# Computed Mutation Series for a Minibinder Against a COQ10 START Domain Protein

The target was the Coenzyme Q-binding protein COQ10 START domain-containing protein from Verrucomicrobiales bacterium.

Target sequence: MIHFEKTSVLSVCARKLYDWHLQPGALEALTPPSEPVRVLNESFVLEEHAELTLELSLGPFKLHWIAHHQNIVPERRFDDIQRKGPFKHWHHQHLFEPLSEETTRMRDVIACSLPGGAVADRLLGWAVRKKLRRLFDYRHKQLYDRFGHAKPAFVTNG

Starting minibinder, the first current lead: DDDDDDDDDDAEERRLEHRIQKRRVERVFRFLIEATILAASGGGGGSFFDDDDDRSAPELIRDWIALYYWFIGDFELDEALLAADQ

Computed backbone of the complex, before any changes:
Amino acid sequence: MIHFEKTSVLSVCARKLYDWHLQPGALEALTPPSEPVRVLNESFVLEEHAELTLELSLGPFKLHWIAHHQNIVPERRFDDIQRKGPFKHWHHQHLFEPLSEETTRMRDVIACSLPGGAVADRLLGWAVRKKLRRLFDYRHKQLYDRFGHAKPAFVTNG
Amino acid sequence: DDDDDDDDDDAEERRLEHRIQKRRVERVFRFLIEATILAASGGGGGSFFDDDDDRSAPELIRDWIALYYWFIGDFELDEALLAADQ
Repeated sequence: MIHFEKTSVLSVCARKLYDWHLQPGALEALTPPSEPVRVLNESFVLEEHAELTLELSLGPFKLHWIAHHQNIVPERRFDDIQRKGPFKHWHHQHLFEPLSEETTRMRDVIACSLPGGAVADRLLGWAVRKKLRRLFDYRHKQLYDRFGHAKPAFVTNG
Repeated sequence: DDDDDDDDDDAEERRLEHRIQKRRVERVFRFLIEATILAASGGGGGSFFDDDDDRSAPELIRDWIALYYWFIGDFELDEALLAADQ
């Protein structure tokens, strides 16, 4: 099993940060332009067992990835688990911990395994972590640009 | 422009490191694909890999090819960016 985590502290309350993640276009805004992703659902509502279908462009190929959502605690947490895709296992926890009424610790926690399991994980785990680092560094930078770092922090509802 | 002299040594070191890492990824994917083909041909099944993965050999190869493009795209982008800085 390959483990990855990125943590950031943002100048925004947990409710606003959580709700922003639920808006259409949020995933595309958080994804590097070099790694295009397209949401295929015409509409999506986050609820237990809801499935989000993604199209990833990988060189000349397109890959469909289906994410199953569970462990939803409004304003605090939602998880996505790979229902269909190239991994053997993929579990992504989105955690929103209020530090104050205006500040949130956000964590992206990933556990995954490759086809072929422990051997493949041992041989390629470094490459997976490098890739996840790039994707989540970009994602967290977009969130910092939108909501600001804690201290000096600002949060506007507008 | 001559402002890049110190950056050229760093860029060359980064290019070498990226080639080494890319080669490691390519070798591992080749090994995994060949091991899958051998297991399917020998009739031995998936004892080389986890027993709880019920994918067929073609499905495993397809998924590794998809993962290969997912990984290698970063190395190819980095190589292009490093080359453009020359």

Nothing here was tested at the bench: the structures and every effect on binding are model predictions.

1. Round 1 combined L32F in helix 1 with L60W in helix 2. The L32F/L60W variant should bind the target as well as the current lead, which was therefore kept. L32 had packed on the target's A120; F32 also reached V119 and L123. L60 had made only slight contact with the target's P115, whereas W60 packed on P115 and G116. The binder's F29 lost its packing on L124, which may have offset the added aromatic surface.

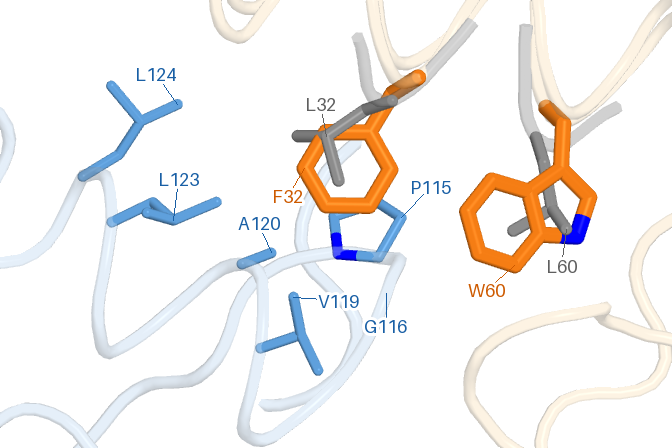
Close-up of L32F and L60W, with old side chains in gray, new ones in orange, and target residues P115, G116, V119, A120, L123 and L124 in blue. Here and below, any dashes link polar atoms that lie close in one sampled model; some don't hold up in repeat predictions, and the text doesn't count them.

2. Round 2 combined G73Q and L77A, both in helix 2. G73Q/L77A likely favors complex formation, and both mutations were carried into a new current lead. G73 had no steady target contact. Q73 packed on the target's L58, and its side chain hydrogen-bonded to the backbone of S34 and S57. Position 77 stayed at the edge of the interface, near S34. The gain probably owes something to a polar side chain where glycine had none, though the two mutations were not separated.

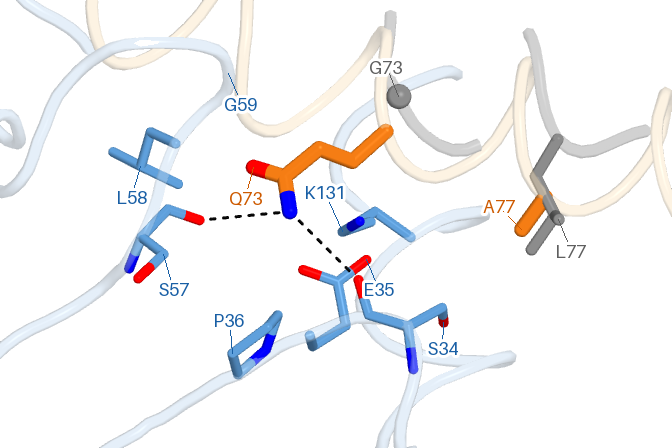
Close-up of G73Q and L77A with target residues S34, E35, P36, S57, L58, G59 and K131.

3. Round 3 combined D50E in the loop with L67A in helix 2. Swap in D50E/L67A and the binder is predicted to end up weaker, so the current lead stayed. D50 had formed a salt bridge with the target's K88; E50 kept only a hydrogen bond to the backbone of A118. L67 had packed on P86, F87, L114 and P115, and A67 held none of them. Alanine is probably too small to fill that space, but the share of each mutation is unknown.

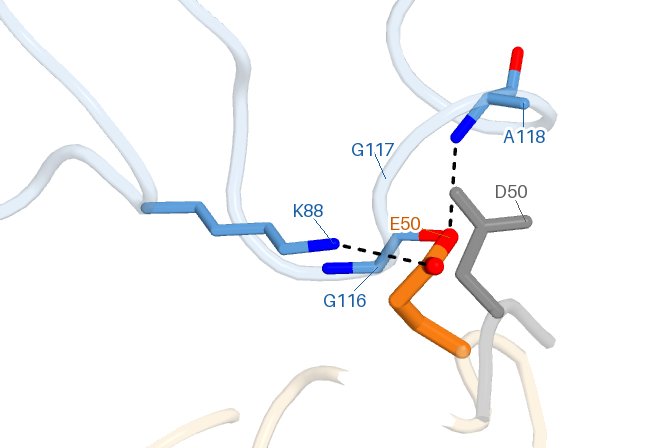
Close-up of D50E with target residues K88, G116, G117 and A118.

4. Round 4 combined Q21I in helix 1, D50F and D52E in the loop, and W70Y in helix 2. Predicted affinity class for Q21I/D50F/D52E/W70Y: compromised, and the current lead was retained. I21 still packed on the target's W126 but lost the hydrogen bond to K130. F50 gave up the salt bridge with K88, while E52 kept its own. W70 had covered L58, F87, K131, L132 and L135; Y70 kept only L58 and K131. The smaller ring at 70 may have contributed, alongside the lost charge pairing at 50.

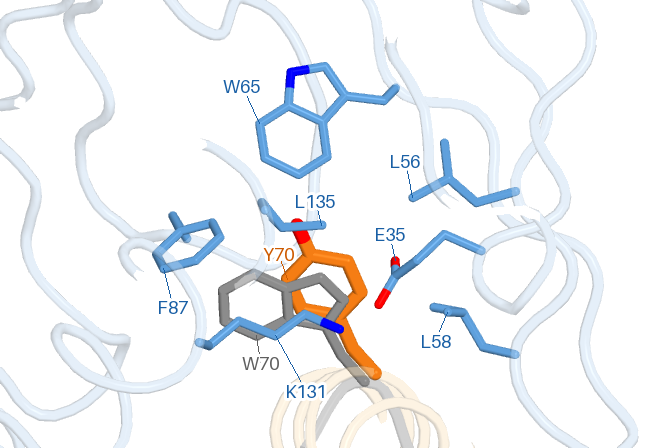
Close-up of W70Y with target residues E35, L56, L58, W65, F87, K131 and L135.

5. Round 5 combined D52E in the loop with L67R in helix 2. The D52E/L67R variant should bind the target as well as the current lead, which did not change. E52 no longer held the salt bridge that D52 had made with the target's K88. R67 packed on P115 and its side chain hydrogen-bonded to the backbone of P86, but it lost F87 and L114. Arginine's length and polarity may have made up for the lost nonpolar packing.

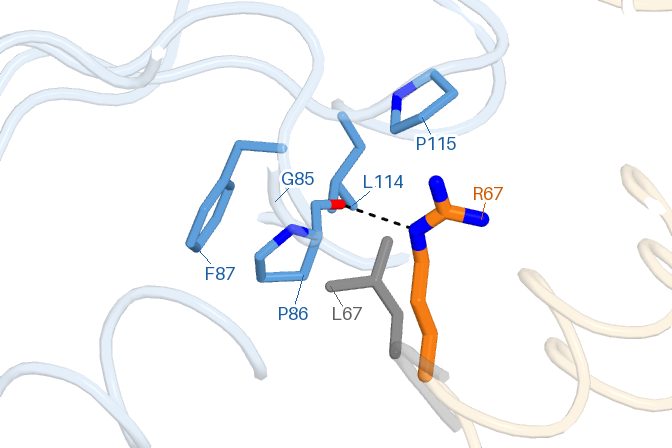
Close-up of L67R with target residues G85, P86, F87, L114 and P115.

6. Round 6 combined D50T in the loop with A66I, Q73Y and A77L in helix 2. D50T/A66I/Q73Y/A77L likely leaves complex formation unaffected, and the current lead stood. T50 lost every steady contact of D50, including the salt bridge with the target's K88. I66 gained packing on L63 and P86. Y73 kept a hydrogen bond to the backbone of S34 and packed on S34 and E35, but left L58. L77 remained peripheral. The larger side chain at 66 may have balanced the loss at 50.

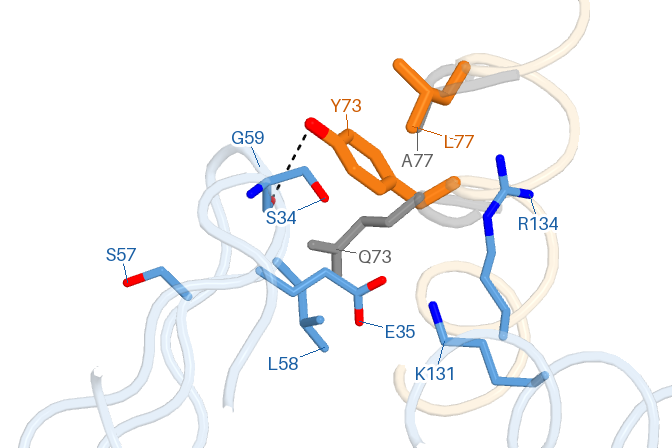
Close-up of Q73Y and A77L with target residues S34, E35, S57, L58, G59, K131 and R134.

7. Round 7 combined F31Y in helix 1 with Q73M in helix 2. Swap in F31Y/Q73M and the binder is expected to end up binding just like the current lead, which was kept. F31 had packed on the target's L123, and Y31 had no steady contact. M73 packed on E35 and L58 but, lacking a polar side-chain group suited to the task, made neither of Q73's hydrogen bonds to the backbone of S34 and S57. The contacts do not explain why these losses cost nothing.

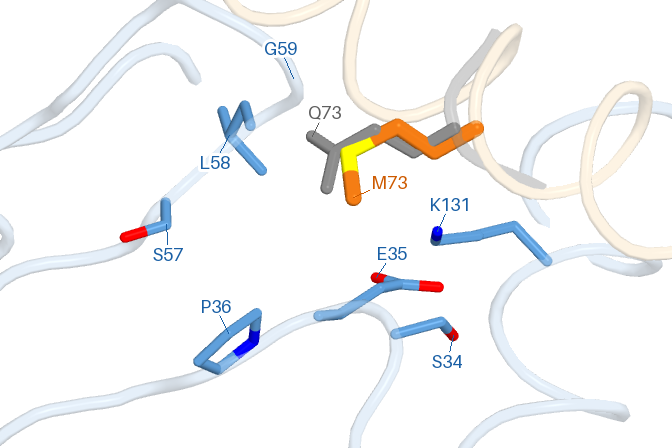
Close-up of Q73M with target residues S34, E35, P36, S57, L58, G59 and K131.

8. Round 8 combined R24H in helix 1 with F48Q in the loop. Predicted affinity class for R24H/F48Q: unaltered, and the current lead held. H24 packed on the target's W126 as R24 had, plausibly because its aromatic ring also suits tryptophan. Q48 lost the packing of F48 on V119. Neighboring D50 shifted its contacts, adding packing on K88 and G116.

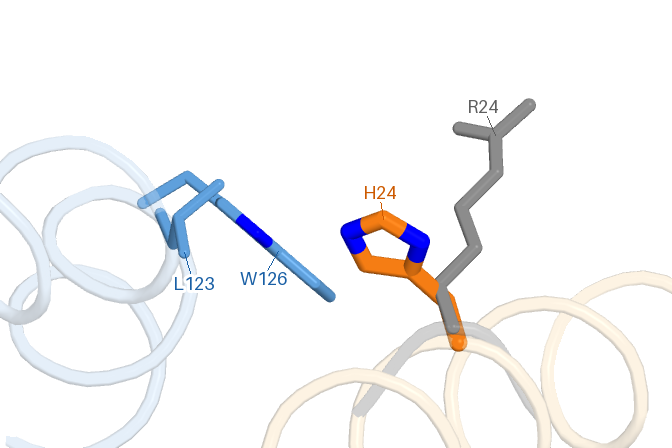
Close-up of R24H with target residues L123 and W126.

9. Round 9 combined D53E in the loop with Y69L in helix 2. The D53E/Y69L variant should bind the target as well as the current lead, so neither mutation was adopted. D53 had packed on the target's K88, which E53 only grazed. Y69 had packed on L58, G59, P60 and F61; L69 kept L58 and F61. Leucine is nonpolar, which probably preserved enough of the contact with those two residues.

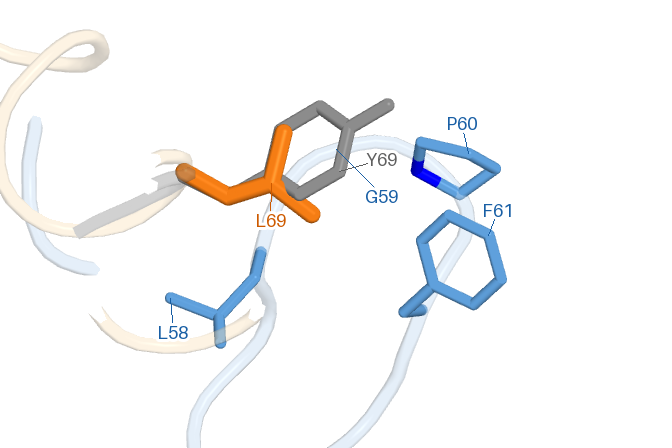
Close-up of Y69L with target residues L58, G59, P60 and F61.

10. Round 10 combined D50N in the loop with L67W in helix 2. D50N/L67W likely leaves complex formation unaffected, and the current lead remained. N50, without a charge, lost the salt bridge with the target's K88 and had no steady contact. W67 packed on P86, F87 and L114 and added a side-chain hydrogen bond to the backbone of P86, but left P115. The large aromatic at 67 may have compensated for the loss at 50.

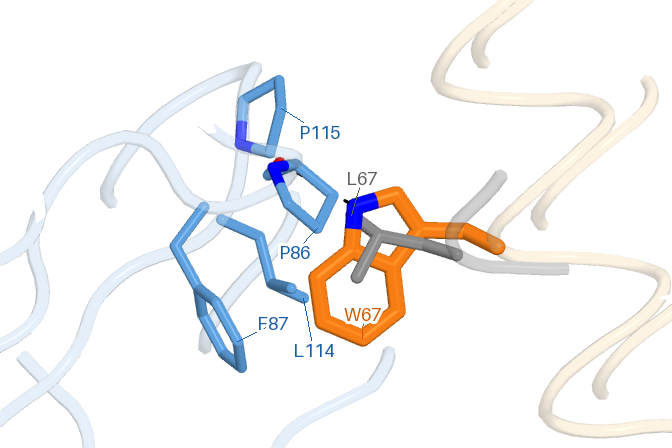
Close-up of L67W with target residues P86, F87, L114 and P115.

11. Round 11 combined Q21K in helix 1 with W70R in helix 2. Swap in Q21K/W70R and the binder is predicted to end up weaker, so the current lead stayed. K21 still packed on the target's W126 but lost the hydrogen bond to K130. R70 gained a salt bridge with E35, yet sat near the like-charged K131 and no longer packed on F87, L132 or L135. Positive charge facing the target's lysines was a likely handicap, in proportions the pair cannot reveal.

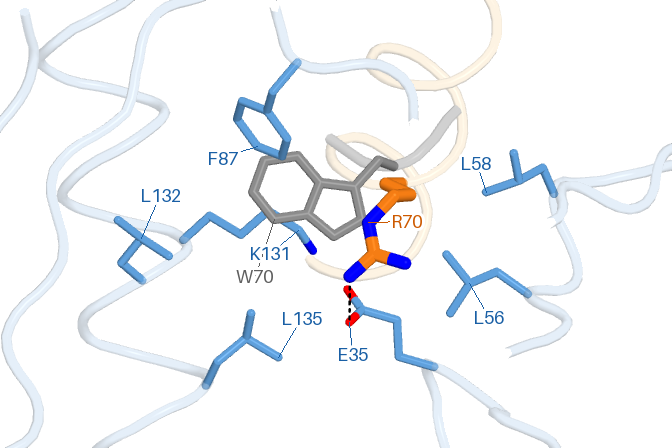
Close-up of W70R with target residues E35, L56, L58, F87, K131, L132 and L135.

12. Round 12 combined D63F and L67M, both in helix 2. Predicted affinity class for D63F/L67M: unaltered, and the current lead was retained. F63 packed on the target's G85 and P86, where D63 had touched P86 alone. M67 kept F87 and L114 but lost P86 and P115. Nearby, W64 lost its hydrogen bond to the backbone of P115. Added aromatic surface at 63 was probably offset by these losses.

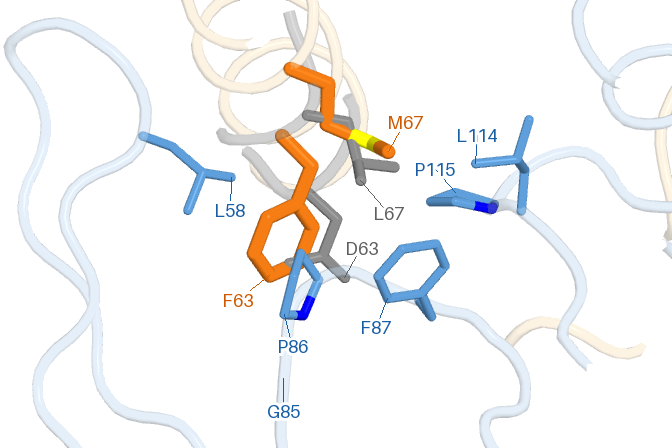
Close-up of L67M and D63F with target residues L58, G85, P86, F87, L114 and P115.

13. Round 13 combined F29V and F31I in helix 1 with L67P and D74Q in helix 2. The F29V/F31I/L67P/D74Q variant should bind the target far less tightly than the current lead, which was kept. The model could not place this binder reliably, so its new contacts cannot be read. Before the change, F29 and F31 packed on the target's L124 and L123, L67 on P86, F87, L114 and P115, and D74 paired with R134. Proline tends to disrupt helices, a likely contributor here, but the four effects were not separated.

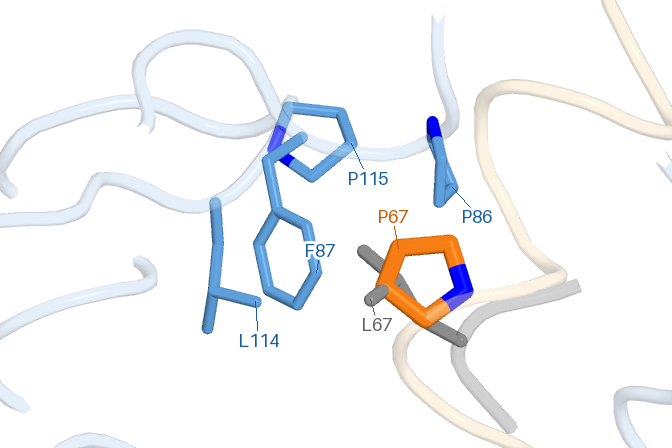
Close-up of L67P with target residues P86, F87, L114 and P115.

14. Round 14 combined F29D in helix 1, F48R in the loop, and D63S and Y69F in helix 2. F29D/F48R/D63S/Y69F likely disfavors complex formation, and the current lead stood. D29 lost the packing of F29 on the target's L124, and R48 lost that of F48 on V119. S63 still packed on P86, and F69 kept L58, P60 and F61. Q21 and V25 also came away from W126. Charged side chains replacing aromatics beside nonpolar residues offer a plausible reason.

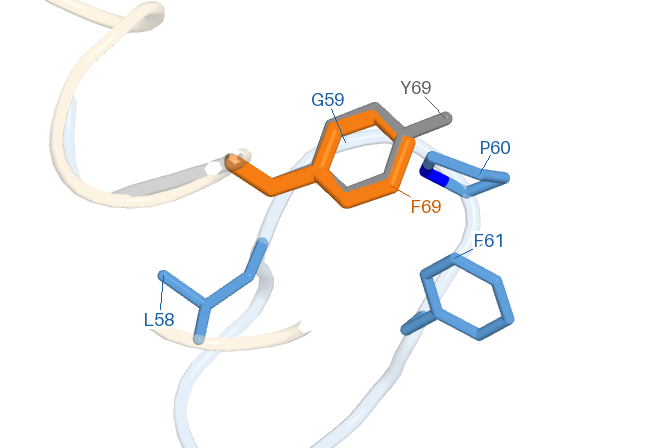
Close-up of Y69F with target residues L58, G59, P60 and F61.

15. Round 15 combined F71L and D74T, both in helix 2. Swap in F71L/D74T and the binder is predicted to end up stronger; both mutations entered the new current lead. L71 kept the packing of F71 on the target's A127, V128 and K131. D74 had a salt bridge with R134 but lay near the like-charged E35. T74 gave up that salt bridge, packed on R134 and hydrogen-bonded to K131. Removing the negative charge near E35 may have helped, though F71L was never tested apart.

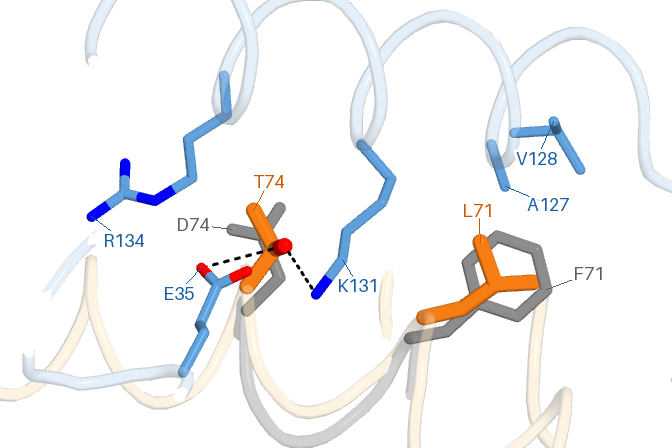
Close-up of D74T and F71L with target residues E35, A127, V128, K131 and R134.

16. Round 16 combined H18N in helix 1 with D63A, W64L and L67M in helix 2. Predicted affinity class for H18N/D63A/W64L/L67M: improved, and all four mutations passed into the new current lead. N18 lost only a marginal contact with the target's K130. A63 packed on P86 and P115, L64 kept P115 without W64's hydrogen bond to its backbone, and M67 held P86, F87, L114 and P115. Nonpolar side chains beside the prolines may have helped, but the contacts changed too little to explain the gain.

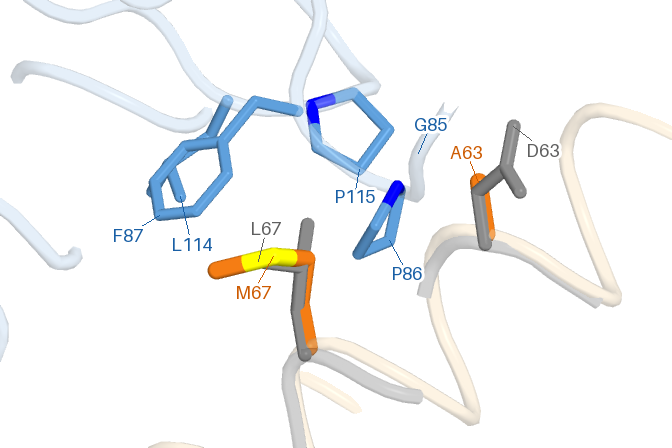
Close-up of L67M and D63A with target residues G85, P86, F87, L114 and P115.

17. Round 17 combined Q21E in helix 1 with I72K in helix 2. The Q21E/I72K variant should bind the target as well as the current lead, which did not change. E21 still packed on the target's W126 and, being negatively charged, gained a salt bridge with K130. Position 72 had no steady target contact before or after. Why the new salt bridge brought no predicted gain is not evident from the contacts.

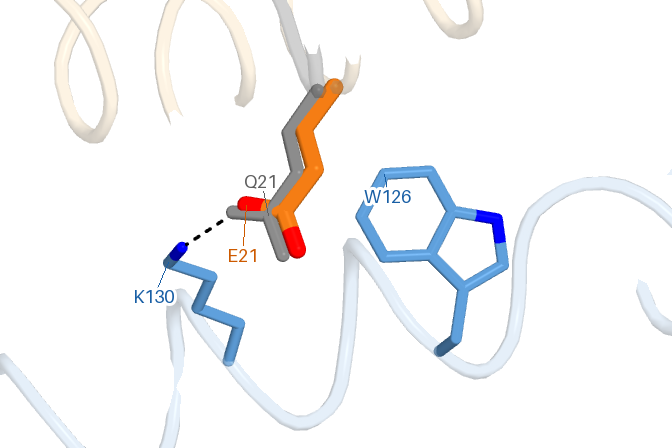
Close-up of Q21E with target residues W126 and K130.

18. Round 18 combined L60M and W70M, both in helix 2. L60M/W70M likely leaves complex formation unaffected, and the current lead was kept. M60 packed on the target's P115 as L60 had. M70 lost V128 and L132 but kept L58, F87 and K131, added P86, and retained the backbone hydrogen bond to K131. Methionine is long and nonpolar, which probably let it stand in for much of the tryptophan.

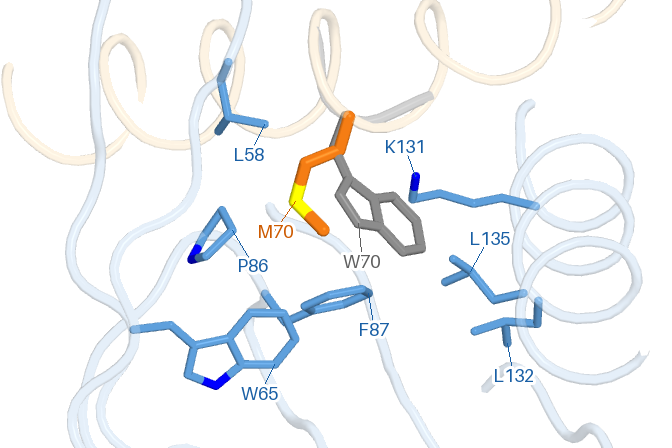
Close-up of W70M with target residues L58, W65, P86, F87, K131, L132 and L135.

The overall best was the lead set in round 16, carrying H18N, D63A, W64L, L67M, F71L, G73Q, D74T and L77A. It was predicted to bind far more tightly than the starting design.

Final design: DDDDDDDDDDAEERRLENRIQKRRVERVFRFLIEATILAASGGGGGSFFDDDDDRSAPELIRALIAMYYWLIQTFEADEALLAADQ

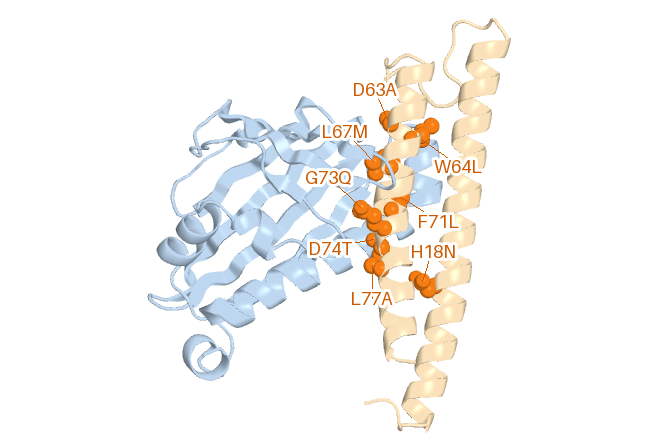
The whole final complex, with the target in pale blue, the binder in pale orange, and side chains that differ from the start as orange spheres.

## What this target wants from a binder

The predictions favor a largely nonpolar helix 2 against the target's loops at P86–F87 and L114–P115. Position 67 carries much of this contact and accepted leucine, methionine, tryptophan or arginine; the variants with alanine or proline there fell, though each had other mutations. Alanine at 63 and leucine at 64 belonged to an improved set. Position 70 appears to need a large nonpolar side chain: tryptophan and methionine held up, while tyrosine and arginine appeared only in weaker combinations.

At the end of helix 2, a polar or long side chain at 73 is favored over glycine, and threonine at 74 avoids placing negative charge near E35. Leucine suffices at 71, against A127 and V128.

In helix 1, the safest reading is to keep phenylalanine at 29, facing L124, since both variants that replaced it declined. Position 21 lies by W126 and K130; glutamine or glutamate suits it better than lysine or isoleucine, as far as the combined mutations can show.

In the loop, acids at 50 and 52 can pair with K88, but losing either pairing was sometimes tolerated, so these salt bridges look helpful rather than essential. The main things to avoid are proline within helix 2, a small side chain at 67, positive charge near K130 and K131, and charge in place of the aromatics facing L124 and V119.